# Reading a minibinder's interface with an RNase P protein

The starting design is a 66-residue minibinder with three helices and an acidic N-terminal tail. Its target is the ribonuclease P protein component from Candidatus Magasanikbacteria. All structures and binding effects here are model predictions, not experimental findings.

Target sequence: MLTDQYRLKKVRDFNMLMERGRWAGGALFTVKWLKLADPGIRLPKAIGAGPELKKFIEQLRFAFVVGLKVSKKAVERNRLKRQMREVVRLMIKDGRVKSGFYVMVVAKGEALGKEYGKIEKEIEGLLKRIGVAS

Starting binder: EEEEEEDEETIEYLEEFFAEFVDFIFDYFEERGLEDALYLADESDEANEIAEEAWEEYLEKFFNED

Predicted complex (target, then binder):
């Protein structure tokens, strides 16, 4: 299970990602991602400077999004989200993911029903292409 | 802990909330014939600008429907 330290869970952080992040797309998934050390981003006022800023920009957090257009059945959407989380969990465990990013992983309709290995390959490929993974 | 369970409920709520916005973004691109632009977005400022326009339209719609 991907621990809470690696999950986006605050409205402000989702909004920051949506306002300042960049899109990158693949066959089964699209990602929106933000490098937290980017000097162009507008930081929440509560973060401050010095040690607190460093702690903020070294974070790594993911969100996993499967819209109703992929499936109207919650069971199917939740199963796909679990597969997506498992891919990222294993990549982080193996030390393949860099810190300092917020990433939203969004499933496309084509991802529904795919084998885990295909989902893994597509997510890994996207994260490597945007420089979040090695 | 109990806090982790509450965080998961909050996380799921937010991910579902933003799923509606993501569906809006995909419709925005589809209506304009730009679905393929997202495939090139890591090297395409154009796709990111279009997505930002869609985000602004979504926000206007969200606030104006109240």

The binder's first helix runs from the target's basic Arg7 and Lys9, across nonpolar Phe14, Met18 and Val106, to Lys69. The other two helices gather around the target's Trp23. Each step mutates the binder and is compared with the baseline, the best design so far.

## Step 1: Leu14→Gln

How does the Leu14→Gln variant bind compared with the baseline?

Prediction: More weakly. In helix 1, Leu14 packs against the target's Lys9, Lys10, Val11 and Phe14. The variant has no reliable placement, but a polar amide plausibly suits this greasy contact poorly.

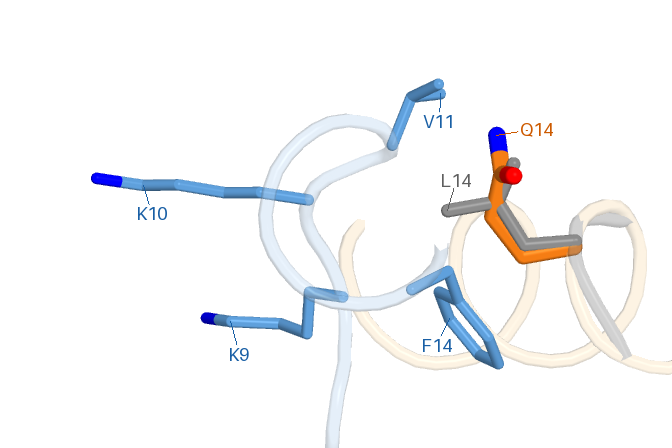
Leu14→Gln beside target Lys9, Lys10, Val11 and Phe14, with the old side chain gray, the new one orange and target residues blue. Dashes in these pictures mark polar contacts in a single prediction; only those that persist from model to model count as bonds in the text.

## Step 2: Glu3→Asp

Up, down or flat: how does Glu3→Asp affect binding?

Prediction: Flat. The tail residue shortens but keeps its charge, and neither version holds a steady target contact. The baseline stays.

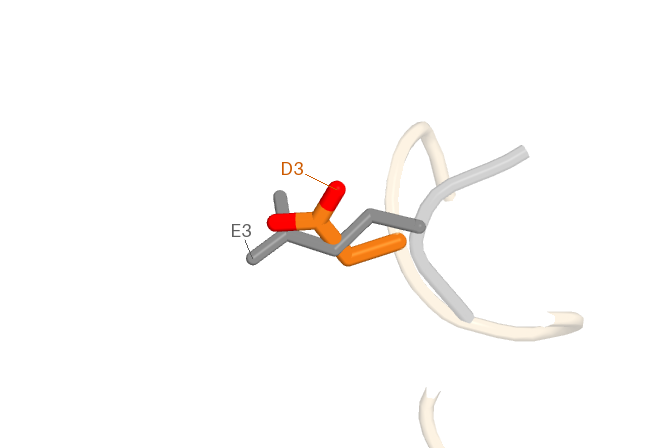
Glu3→Asp, with no target residue near enough to draw.

## Step 3: Asp7→Glu + Leu14→Val + Glu15→Leu

Is this variant a stronger or weaker binder than the baseline?

Prediction: Weaker. The model cannot place it with confidence. Originally, Asp7 pairs with target Lys9, and Glu15 with target Arg7 and Lys81. Leucine cannot form such salt bridges, and valine at 14 has less reach, though no single mutation can be blamed.

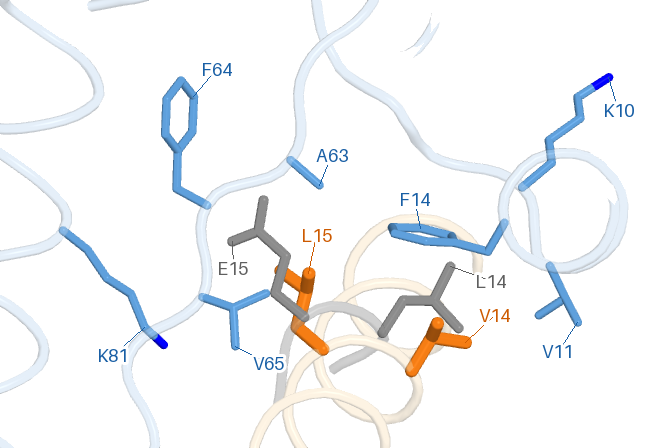
Glu15→Leu and Leu14→Val near target Val11, Phe14, Phe64 and Lys81.

## Step 4: Glu6→Leu

Is Glu6→Leu likely to reinforce the interaction?

Prediction: No, it likely undermines it. Glu6, in the tail, has no steady target contact, and the variant's position is uncertain, so contacts do not explain the loss.

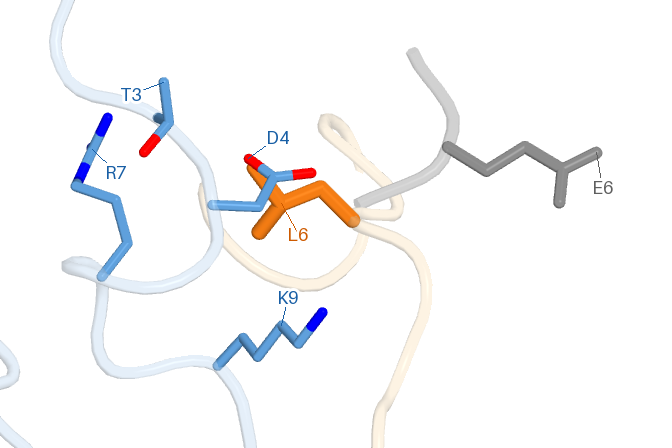
Glu6→Leu laid onto the earlier pose, near target Thr3, Asp4, Arg7 and Lys9.

## Step 5: Glu52→Asp

How does the Glu52→Asp variant compare with the baseline?

Prediction: It binds about equally. In helix 3, Glu52 grazes target Glu19, whereas aspartate forms a salt bridge with target Lys32. Elsewhere, binder Leu38 leaves target Trp23 while Asn48 gains contact with it. The mutation is not kept.

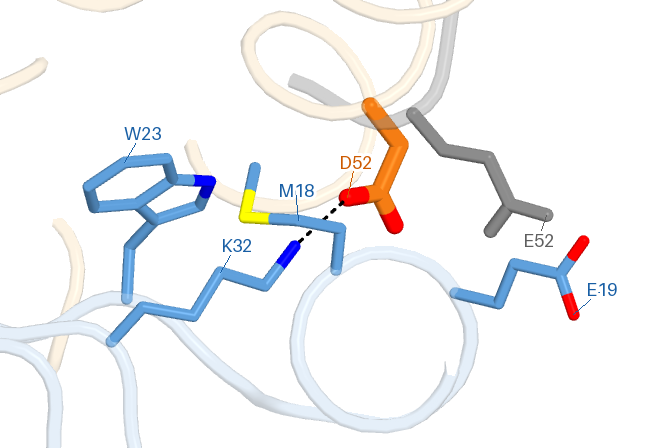
Glu52→Asp near target Glu19, Trp23 and Lys32.

## Step 6: Asp23→Pro + Leu38→Gly + Trp55→Tyr

Does binding go up, down or stay flat with these mutations?

Prediction: Down. No dependable pose emerges. In the baseline, Asp23 hydrogen-bonds to the backbone of target Leu68, Leu38 rests on target Trp23, and Trp55 on target Met18. Proline and glycine both tend to destabilize helices, so the binder's fold may suffer too.

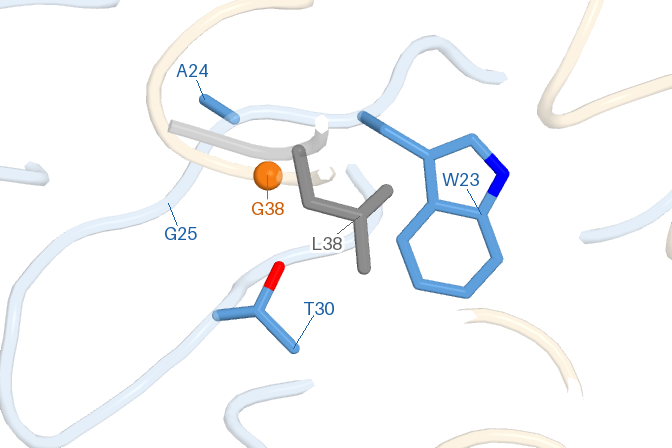
Leu38→Gly beside target Trp23, Ala24 and Gly25.

## Step 7: Glu43→Lys + Asn48→Gln + Glu52→Leu

Which describes this variant better, a stronger binder or a weaker one?

Prediction: A stronger binder. In helix 3, the longer Gln48 preserves asparagine's contact with target Arg22 and its hydrogen bond to the target's Trp23 backbone, and adds packing against Trp23. Leu52 removes a negative charge near target Glu19, while loop position 43 still lacks a steady contact. Their shares cannot be separated, and all three enter the baseline.

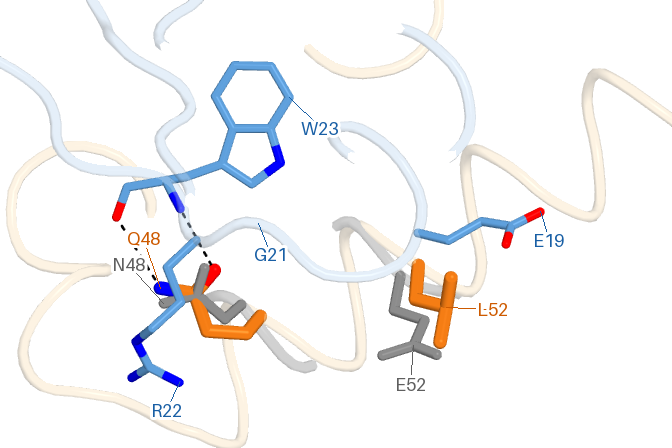
Asn48→Gln and Glu52→Leu near target Glu19, Arg22 and Trp23.

## Step 8: Glu16→Gln

Would Glu16→Gln be expected to reinforce binding?

Prediction: No, to undermine it. In helix 1, Glu16 has no steady partner, while glutamine reaches target Leu68. However, binder Leu14 loses target Lys9 and Lys10. Giving up negative charge against a basic target may outweigh the added contact.

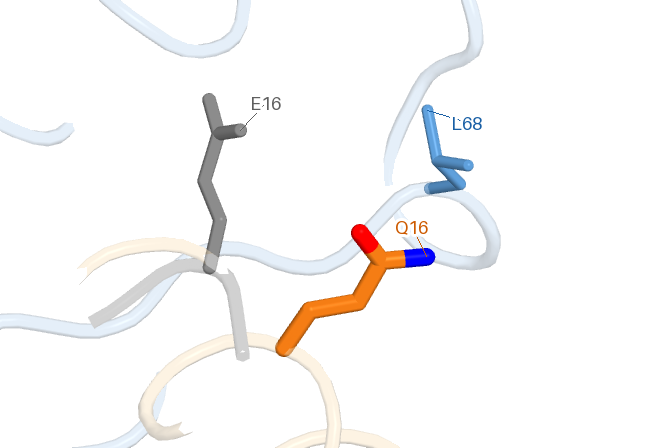
Glu16→Gln beside target Leu68.

## Step 9: Glu3→Asp + Phe18→Leu + Val22→Ala

How does this variant bind relative to the baseline?

Prediction: More tightly. Leu18 keeps phenylalanine's contacts with target Phe14 and Met18 and adds Met104, while Ala22 only brushes target Val65 and Val106. Smaller side chains may let helix 1 settle better. Asp3 trades a salt bridge with target Lys9 for bridges with Lys10 and Arg12, although this mutation alone was neutral earlier. All three are carried forward.

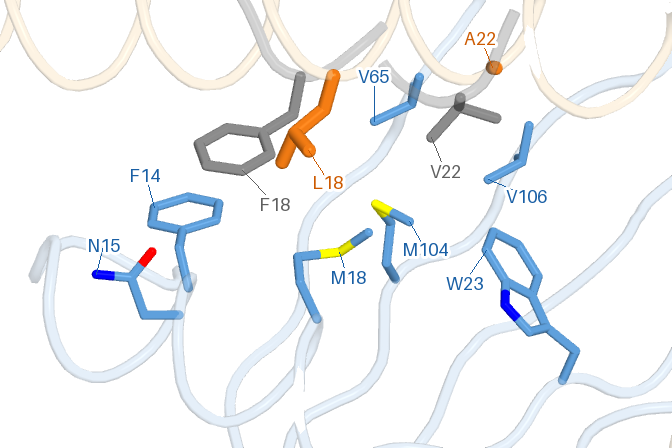
Phe18→Leu and Val22→Ala against target Phe14, Met18, Val65, Met104 and Val106.

## Step 10: Glu6→Asp + Phe26→Met + Leu52→Val

Up, down or flat: what do these mutations do to binding?

Prediction: Sharply down. By now Glu6 makes a backbone hydrogen bond with target Lys9 and touches Val11, and aspartate loses both. In helix 1, Phe26 packs on target Val106 and Lys108, whereas methionine merely skims Thr30. Position 52 stays peripheral. The lost ring and loosened tail are both plausible causes.

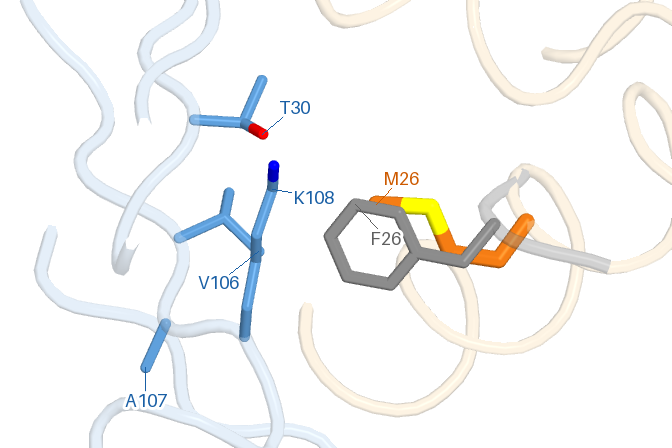
Phe26→Met near target Thr30, Val106 and Lys108.

## Step 11: Ile25→Leu

Does Ile25→Leu make a stronger or weaker binder?

Prediction: A stronger one. Both side chains pack on target Trp23, and binder Leu38 actually loses that contact, so the contacts do not account for the gain. Leucine's greater helix propensity may help. This variant becomes the baseline.

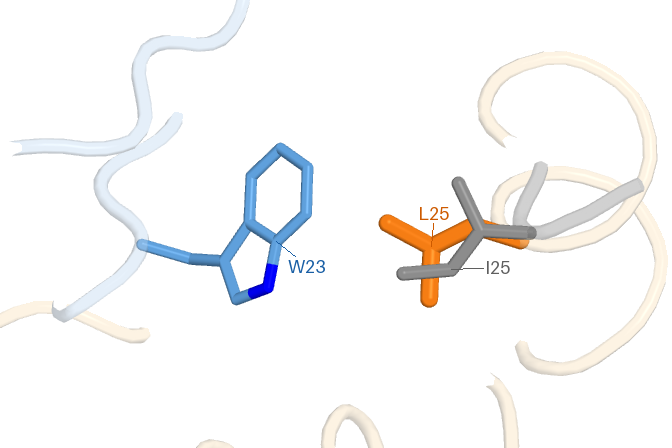
Ile25→Leu against target Trp23.

## Step 12: Glu6→Leu + Ile11→Tyr + Glu16→Gln

Is this combination likely to reinforce the interaction?

Prediction: No, it likely weakens it. Leu6 keeps the backbone bond to target Lys9, and Gln16 reaches target Leu68. In helix 1, Tyr11 trades isoleucine's contact with target Lys9 for Phe14 and a hydrogen bond to the Leu8 backbone. Binder Glu15 switches from target Arg7 to Lys81. The other two mutations each fared worse alone, so tyrosine's effect is unclear.

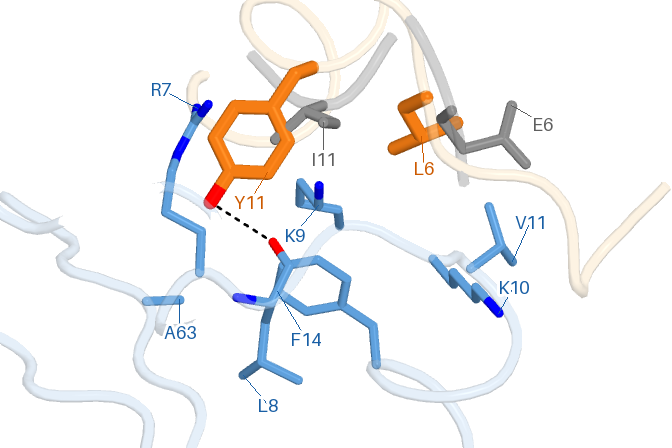
Ile11→Tyr and Glu6→Leu near target Arg7, Leu8, Lys9, Val11 and Phe14.

## Step 13: Glu12→Gln + Asp23→Phe + Gln48→Leu

How does this variant's binding compare with the baseline's?

Prediction: It is much weaker. Phe23 touches target Lys69 and Val70 but loses aspartate's hydrogen bonds to the Leu68 and Lys69 backbone. Leu48 likewise loses the bond to target Trp23, while position 12 still grazes target Arg7. Nonpolar side chains probably leave those backbone groups unsatisfied.

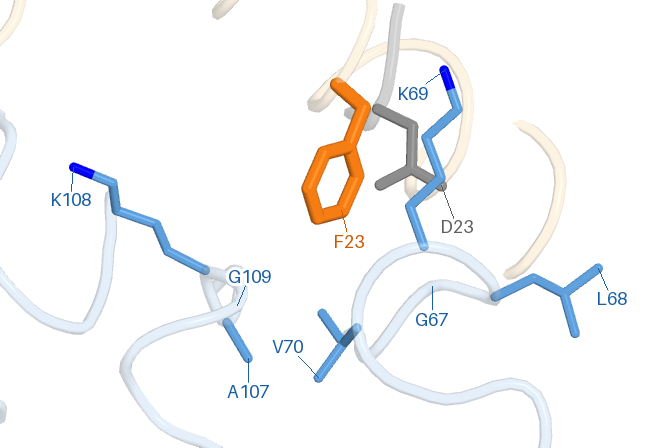
Asp23→Phe beside target Gly67, Leu68, Lys69 and Val70.

## Step 14: Glu6→Gln + Ala19→Leu + Tyr39→Lys

Is binding up, down or flat for this variant?

Prediction: Far down. Gln6 loses hold of target Lys9 and Val11. In helix 2, Lys39 gives up tyrosine's packing on target Gly26 and lies near the like-charged Arg129. Leu19 presses on target Gly67, which alanine only brushed, and may crowd helix 1, since the whole pose shifts.

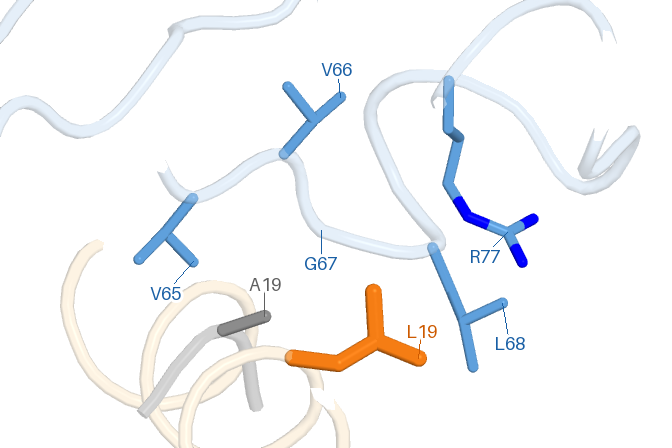
Ala19→Leu near target Val65, Val66 and Gly67.

## Step 15: Glu8→Leu + Glu12→Arg + Asp23→Glu

Stronger or weaker: which better describes this binder?

Prediction: Much weaker. Helix 1 loses both salt bridges to target Arg7, from Glu8 and Glu15, and Arg12 puts positive charge where glutamate grazed that arginine. The longer Glu23 keeps the hydrogen bond to target Lys69 but loses the one to Leu68. Either change in charge or the poorer loop fit could contribute.

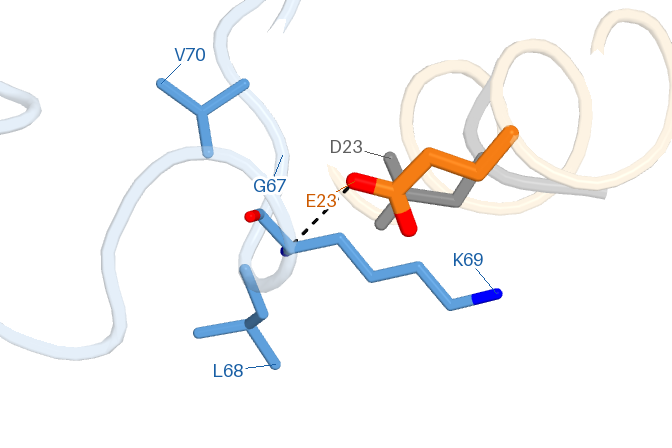
Asp23→Glu beside target Gly67, Leu68 and Lys69.

## Step 16: Asp42→Tyr

Is the interaction likely to be reinforced by Asp42→Tyr?

Prediction: No, it is likely to be badly undermined. This loop residue keeps its backbone bond with target Trp23 and gains packing on Trp33 and Arg129, but the salt bridge to Arg129 disappears. Binder Asp23 also loses part of its hold on the target. A small acid appears to matter more here than extra surface.

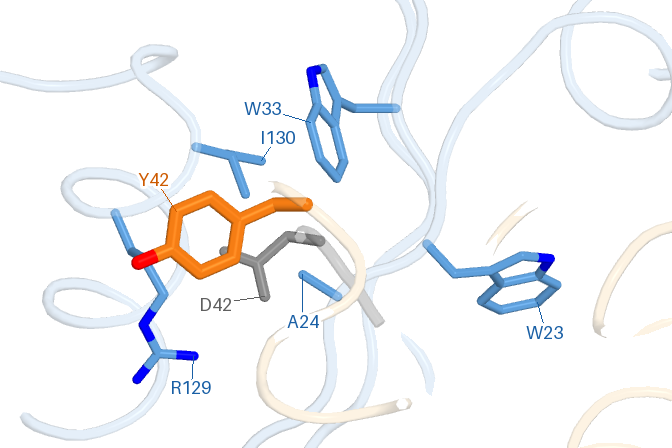
Asp42→Tyr among target Trp23, Ala24, Trp33 and Arg129.

## Step 17: Glu4→Met + Glu5→Lys + Glu16→Gln

How does this variant bind compared with the baseline?

Prediction: Far more weakly. Glu5 had packed on target Lys9 and Lys10 and formed a salt bridge with Lys9, while Glu4 grazed both. None of the new residues holds a steady contact, and binder Glu6 and Glu8 lose partners too. Removing three acids and adding a base probably reduces attraction to this basic surface.

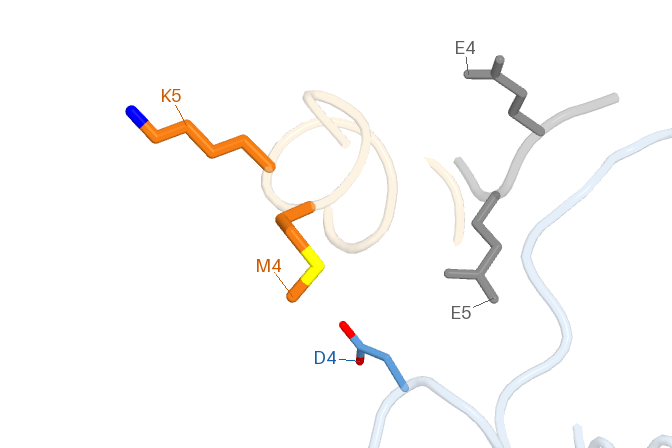
Glu5→Lys and Glu4→Met near target Asp4, with the old binder laid onto the new pose.

## What this target wants

The best design comes from step 11 and carries Glu3→Asp + Phe18→Leu + Val22→Ala + Ile25→Leu + Glu43→Lys + Asn48→Gln + Glu52→Leu. It is predicted to bind far better than the start, with a confidently modelled interface.

Final binder: EEDEEEDEETIEYLEEFLAEFADFLFDYFEERGLEDALYLADKSDEAQEIALEAWEEYLEKFFNED

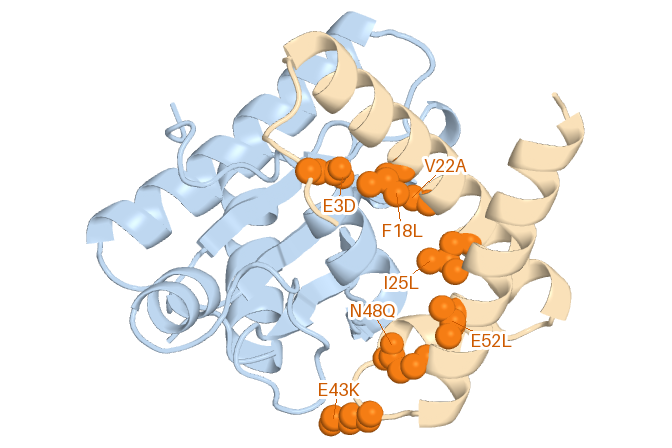
The final complex, with the target pale blue, the binder pale orange and side chains that differ from the start as orange spheres.

The predictions favor a nonpolar face on helix 1: Leu14 and Leu18 against target Phe14, small Ala22 and aromatic Phe26 against target Val106, and Leu25 against target Trp23. Around it they favor acids, with Glu5, Glu8 and Glu15 meeting target Lys9 and Arg7, and Asp42 meeting target Arg129. Binder Asp23 and Gln48 supply hydrogen bonds to the target's backbone.

The predictions disfavor a polar residue at binder position 14, replacing Glu6 or Glu16, and trading Asp42 for an aromatic ring. Less certainly, because these changes come only in combinations, they also disfavor bulk at 19, positive charge at 5, 12 or 39, and nonpolar residues at 23 or 48.